Q: The target is a bacterial DUF2283 domain-containing protein: MQSTTYTYDETSDTLSISFAPGERATGVELTDHIILRINKAERRAIGMTVLDYSLVAQATEIGPRSFPLIGLMELSAEMRELVIDILRREPVNEIVALSAYTPSMSEQIPIIWLHPLTISA

The starting minibinder is: SKILEEFKKFEKKYSDYIRITIYSGIVEMHLKDGDYYQFMFDPKLSDEENLKIILEKLKEIVKELVKEQ

Structure prediction before any mutation:
């Protein structure tokens, strides 16, 4: 249980999440607000950073805010598959949820939203 | 601060390999290939104590990076 650490900076409204402190990682920009840190060789998450956390995590009357995963479009097919695999598994899938926005039957736009988190202010 | 000066000296000594950013209770060490390490402060310890502990961890990491050259 002691494997995940959260650090929230109120001044910058940034939540930093560490699953494996002190490990070498590659940063992957998922959206303008969410960065995933991964170990490519071991195919696992190292951490996450959420910018503008109070806005990103705020639910609406309809439900959670969702964001297109624009960063995936800039990745190679192999890296995109790896990132999606990591996003679907623990510990990341306990923090974020993936879905596909389907404007037409032949089109899928991957989207992400944050599960509610309880942190100290 | 004396510990921050030690970080600057360490960064300068190994500037061909690393760059260090300290912010908001976090220390990041960036490698030339774009990968990086991140350490968070333990809130039970002072900033100075956190920085001293983290600097020793960074020295160990860089020692291994240089050894592999």
């Amino acid at each position: 249980m002691q494997s995940t650490t959260y650090t929230y900076d109120e001044t910058s409204d940034t939540l930093s999440i560490s699953f494996a402190p002190g490990e070498r990682a590659t940063g992957v920009e998922l959206t303008d607000h969410i960065i995933l840190r991964i170990n490519k060789a071991e195919r696992r998450a190292i951490g996450m950073t959420v910018l503008d956390y109070s806005l990103v995590a705020q639910a609406t009357e309809i439900g959670p805010r969702s964001f297109p995963l624009i960063g995936l479009m800039e990745l190679s097919a192999e890296m995109r598959e790896l990132v999606i695999d990591i996003l679907r598994r623990e510990p990341v899938n306990e923090i974020v949820a993936l879905s596909a926005y389907t404007p037409s039957m032949s089109e899928q736009i991957p989207i992400i939203w944050l599960h509610p988190l309880t942190i100290s202010a | 601060s004396k510990i921050l000066e030690e970080f600057k000296k360490f960064e300068k000594k190994y500037s061909d390999y690393i760059r260090i950013t300290i912010y908001s209770g976090i220390v990041e060490m960036h490698l030339k290939d774009g990968d990086y390490y991140q350490f968070m402060f333990d809130p039970k310890l002072s900033d100075e104590e956190n920085l001293k502990i983290i600097l020793e961890k960074l020295k160990e990491i860089v020692k291994e990076l240089v050894k592999e050259q």

How does it sit?

A: Its third strand pairs with the target, with backbone hydrogen bonds from binder Y36 and Q38 to target A25 and G22. Binder D33 and D35 form salt bridges with target R24, M40 lies across the target's sheet, and binder S24 hydrogen-bonds to target D9. These structures, and every verdict on binding drawn from them, are computed rather than measured.

Q: What do Q38I and M40R do in the binder's third strand?

A: They are expected to reduce affinity sharply. Q38 hydrogen-bonds to target R37 and M40 covers target T5, T7 and S16 to S18, whereas the mutant cannot be placed reliably. Either replacement could be responsible, and the starting design remains the reference.

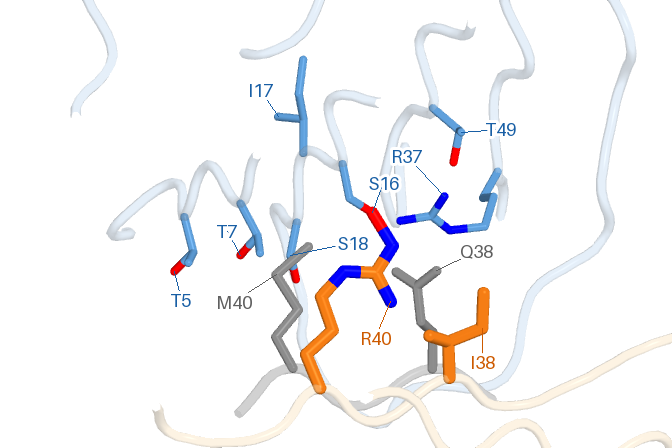
Q38I and M40R near target T7, S18 and R37, with old side chains gray, new ones orange and target residues blue. Dashes in these pictures mark polar contacts in a single prediction; the text goes by what most predictions agree on, which may be fewer bonds.

Q: And T21E, in the first strand?

A: Predicted affinity is about the same. Neither side chain makes lasting contact with the target, and the reference keeps threonine.

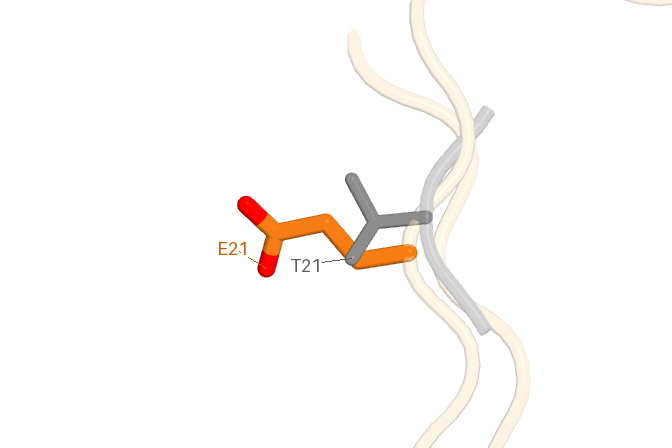
T21E, with no target residue close enough to draw.

Q: What about D35A with F39W?

A: Expect greatly reduced affinity. Alanine cannot make D35's salt bridge to target R24 or its hydrogen bond to T26, and tryptophan adds bulk where F39 meets target G22. No dependable pose emerges, and the two effects cannot be separated.

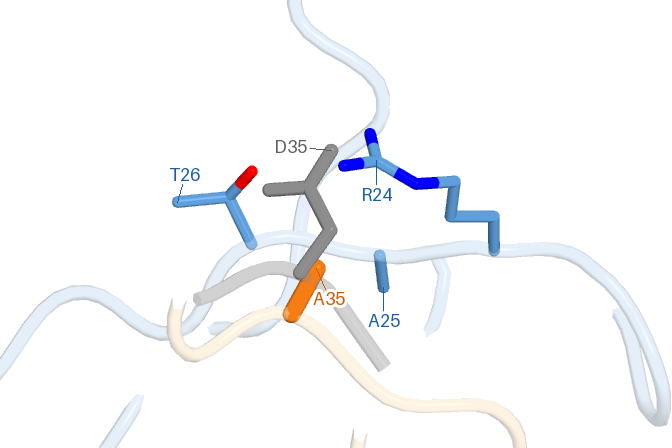
D35A beside target R24, A25 and T26.

Q: How does D35Q fare alone?

A: It is expected to reduce affinity. Glutamine still rests against target R24 and A25 but loses the salt bridge and hydrogen bond. Binder D33's salt bridge and Q38's backbone bond go too, suggesting that aspartate steadies the whole strand.

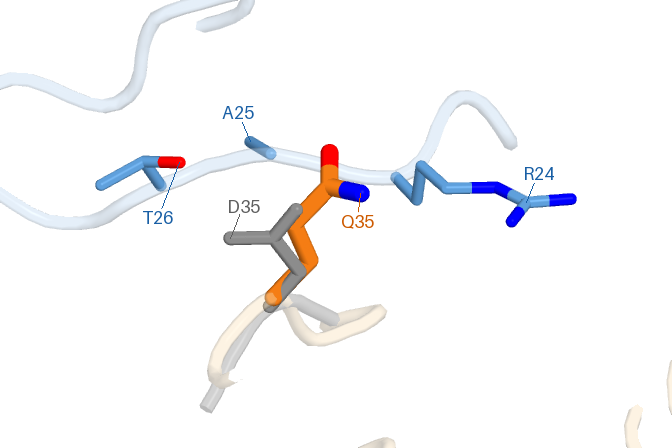
D35Q with target R24, A25 and T26.

Q: And D35S with M40H?

A: This pair is expected to reduce affinity severely, and its placement is uncertain. Serine offers target R24 no charge, while histidine may fit the target's sheet less well than flexible methionine.

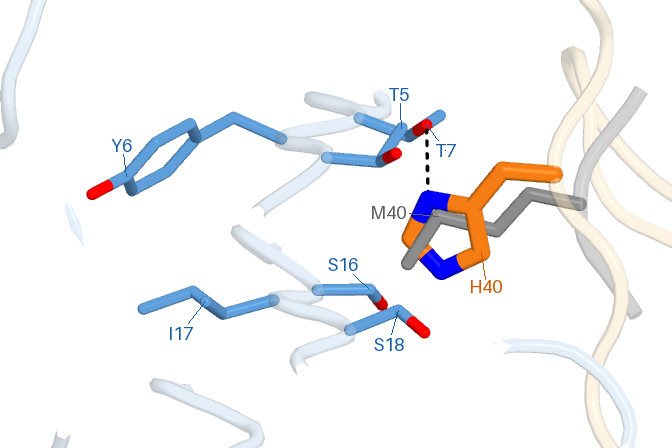
M40H near target T5, T7, S16 and S18.

Q: What happens with Y37E, in the third strand?

A: Much reduced affinity is predicted. Tyrosine lies against target E23 and R24, but the mutant finds no convincing pose. Losing the ring and bringing a negative charge near E23 may both contribute.

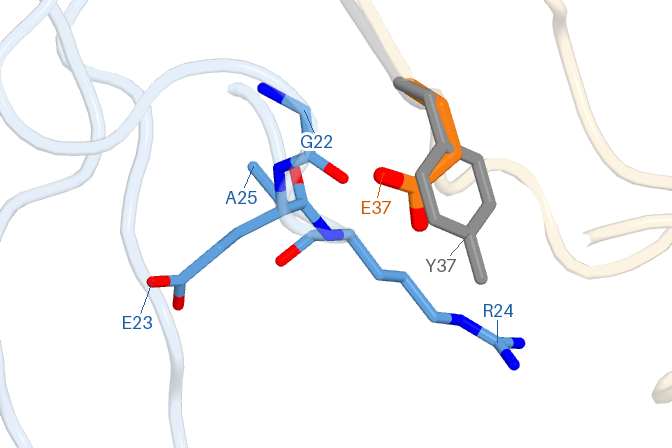
Y37E laid onto the reference pose, beside target G22 to A25.

Q: What about D35V?

A: Valine is expected to reduce affinity heavily, with no reliable pose. Although it generally suits strands, it cannot reproduce aspartate's polar bonds to target R24 and T26, which probably matters more.

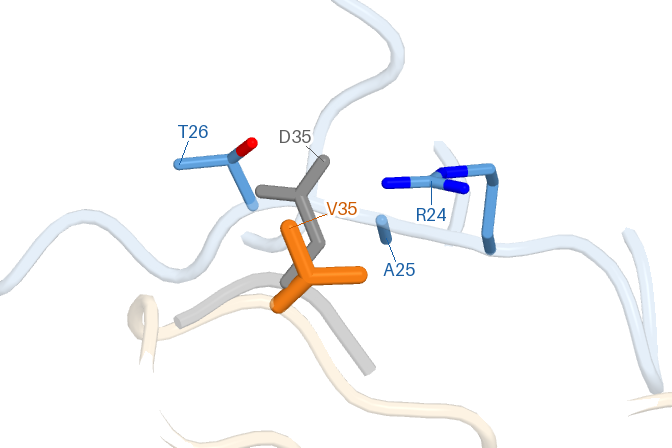
D35V next to target R24, A25 and T26.

Q: And L31M, in the second strand, with Y36F?

A: Together they are expected to reduce affinity. Position 31 still touches target R24, and position 36 keeps its backbone bond to target A25 and its packing against R37. The contacts don't explain the drop.

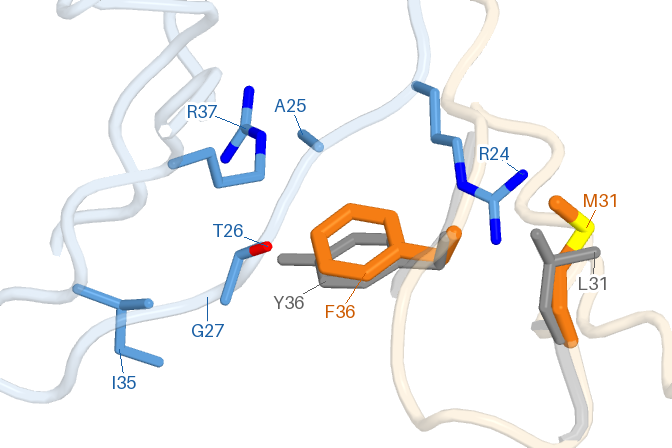
L31M and Y36F near target R24, A25, I35 and R37.

Q: How about Y36M?

A: This replacement is expected to enhance affinity, and the mutant becomes the reference. Methionine keeps the backbone bond to target A25 and the contact with R37. Its flexible chain may fit more comfortably than a ring, though the contacts show no difference.

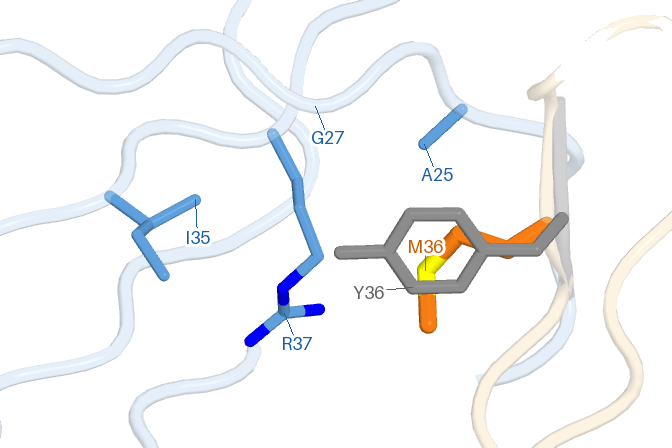
Y36M among target A25, G27, I35 and R37.

Q: What does Q38L do?

A: The prediction is reduced affinity. The backbone bond to target G22 survives, but nonpolar leucine only leans on target R37, where glutamine makes a hydrogen bond. Leucine's shape may compensate poorly for that loss.

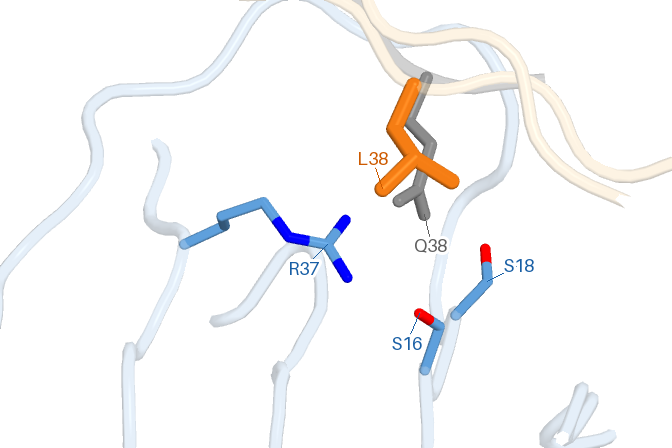
Q38L near target S16, S18 and R37.

Q: And I26T, in the second strand, with the loop replacement D33H?

A: They are expected to reduce affinity substantially. Isoleucine's packing against target T7 dwindles to a graze, and histidine loses the salt bridge to target R24. Either loss could dominate.

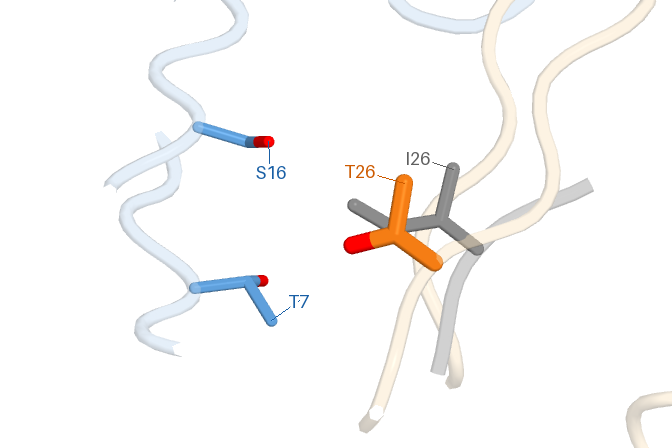
I26T beside target T7 and S16.

Q: What about L31V?

A: Reduced affinity is expected. Leucine rests against target R24, which the shorter valine hardly reaches, so reach appears useful here.

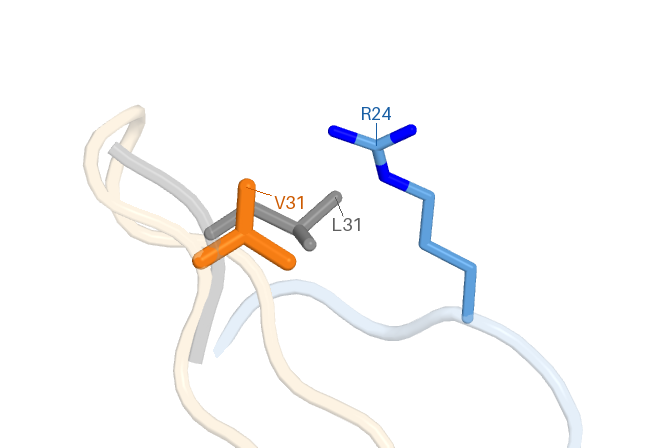
L31V beside target R24.

Q: How do M36V and Y37N fare?

A: They are expected to reduce affinity drastically. Position 36 lets go of target A25 and R37, and position 37 leaves target E23 and R24. The binder adopts a different pose, with N37 just brushing target T102 and P103.

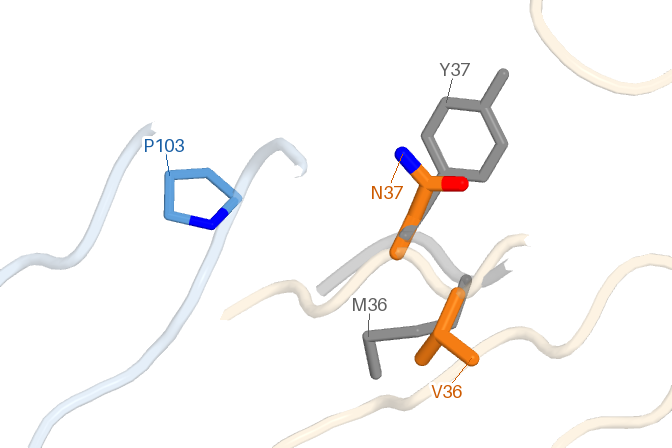
M36V and Y37N near target P103, with the old binder laid onto the new pose.

Q: And I26L with M40V?

A: Enhanced affinity is expected, so both join Y36M in the reference. Leucine maintains the packing on target T7, while valine only skims the sheet that methionine covers. Binder S24 gains a backbone hydrogen bond to target D9 but loses its packing there, and Q38 gains a bond to target S18. The binder may settle differently, though neither replacement can take the credit alone.

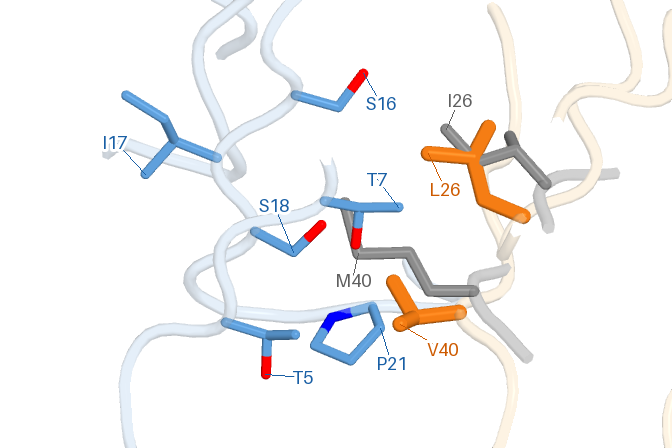
I26L and M40V near target T5, T7, S18 and P21.

Q: What does Y23T do in the first strand?

A: It leaves predicted affinity essentially unchanged and is not kept. Threonine touches target D9 as tyrosine does, so the ring seems dispensable. Binder Q38 loses its bond to target S18.

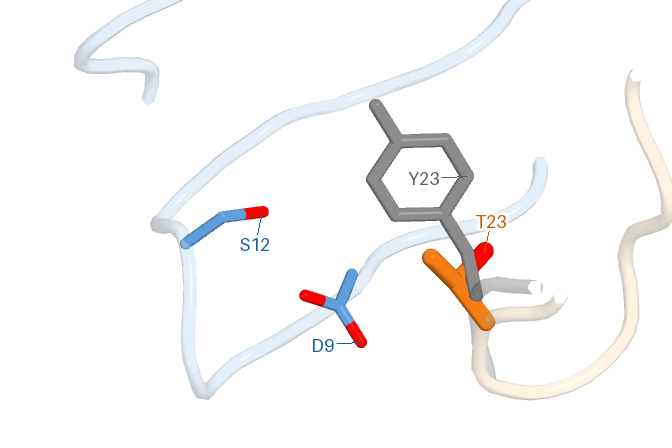
Y23T near target D9 and S12.

Q: What about the loop replacement S24T with M36Y?

A: This mutant is expected to have far lower affinity. Threonine loses the backbone bond to target D9, and binder Y23 also loses touch with D9. The restored tyrosine adds a hydrogen bond to target R37, yet it is already less favored than methionine, so S24T cannot take all the blame.

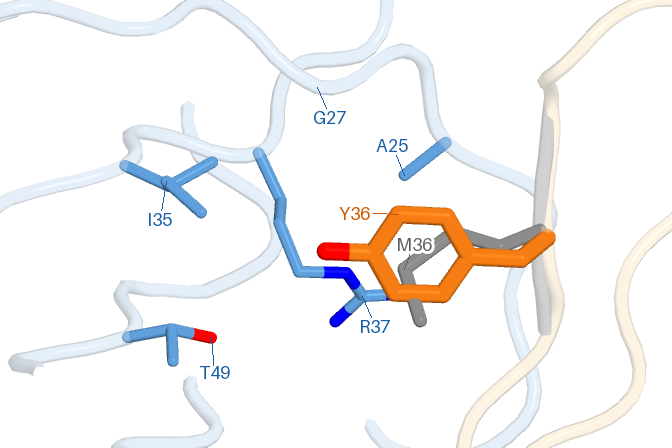
M36Y among target A25, G27, I35, R37 and T49.

Q: And Q38V?

A: Affinity is expected to hold steady, and glutamine stays. Valine keeps the backbone bond to target G22 and trades hydrogen bonds to target S18 and R37 for packing on R37. Those side-chain bonds therefore seem optional here. Valine may suit the strand better than leucine, although their references differ.

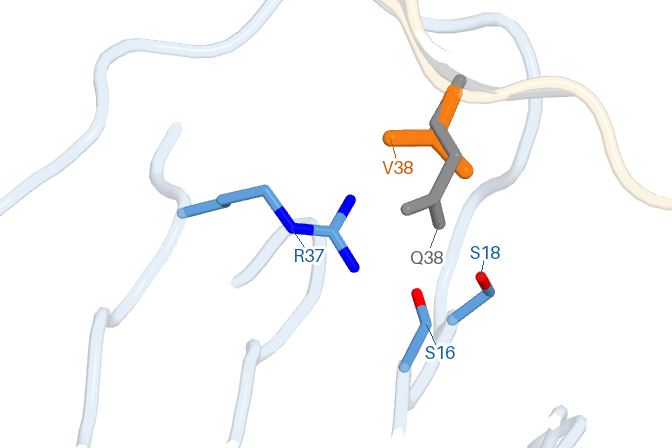
Q38V near target S16, S18 and R37.

Q: How about Y23G with E28D, in the first and second strands?

A: The pair is expected to enhance affinity and is carried forward. Glycine scarcely reaches target D9, where tyrosine packs, and aspartate gives up glutamate's faint contact with target S16. Binder S24 regains packing on D9, while Q38 loses its bond to target S18. Smaller side chains may let the loop settle, but the contacts offer little explanation.

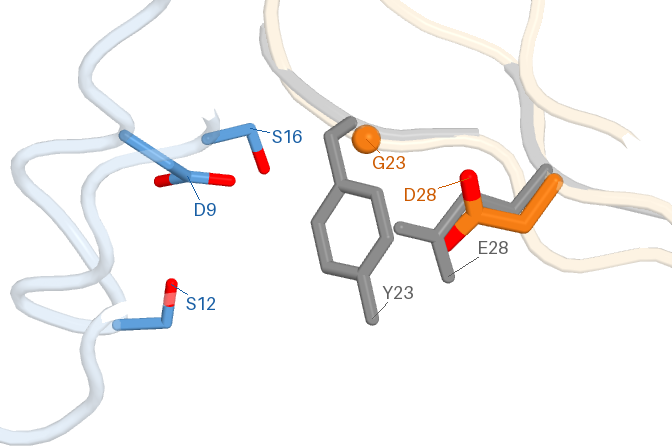
Y23G and E28D near target D9, S12 and S16.

Q: Which design comes out best overall?

A: The one carrying Y23G, I26L, E28D, Y36M and M40V, which together are expected to enhance affinity greatly over the start. Its interface is confidently predicted, and its sequence is: SKILEEFKKFEKKYSDYIRITIGSGLVDMHLKDGDMYQFVFDPKLSDEENLKIILEKLKEIVKELVKEQ

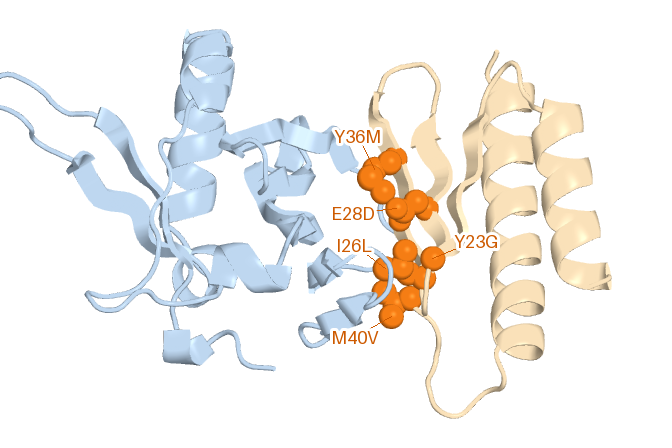
The final complex, with the target pale blue, the binder pale orange and side chains that differ from the start as orange spheres.

Q: What does this target want from a binder?

A: The predictions favor a strand whose backbone, at positions 36 and 38, pairs with target A25 and G22. Around target R24, they favor acidic D33 and D35 for salt bridges, with L31 and aromatic Y37 for packing. Methionine is preferred at binder position 36, and glutamine or valine serves at 38. Near target T7 and D9, they favor hydrophobic L26 paired with the smaller V40, and S24 alongside the G23 and D28 pair.

They disfavor replacing the binder's D35 with a neutral residue, making Y37 acidic, shortening L31 or putting leucine at 38. Arginine or histidine at 40 and threonine at 24 or 26 also look risky, though that evidence comes only from paired replacements.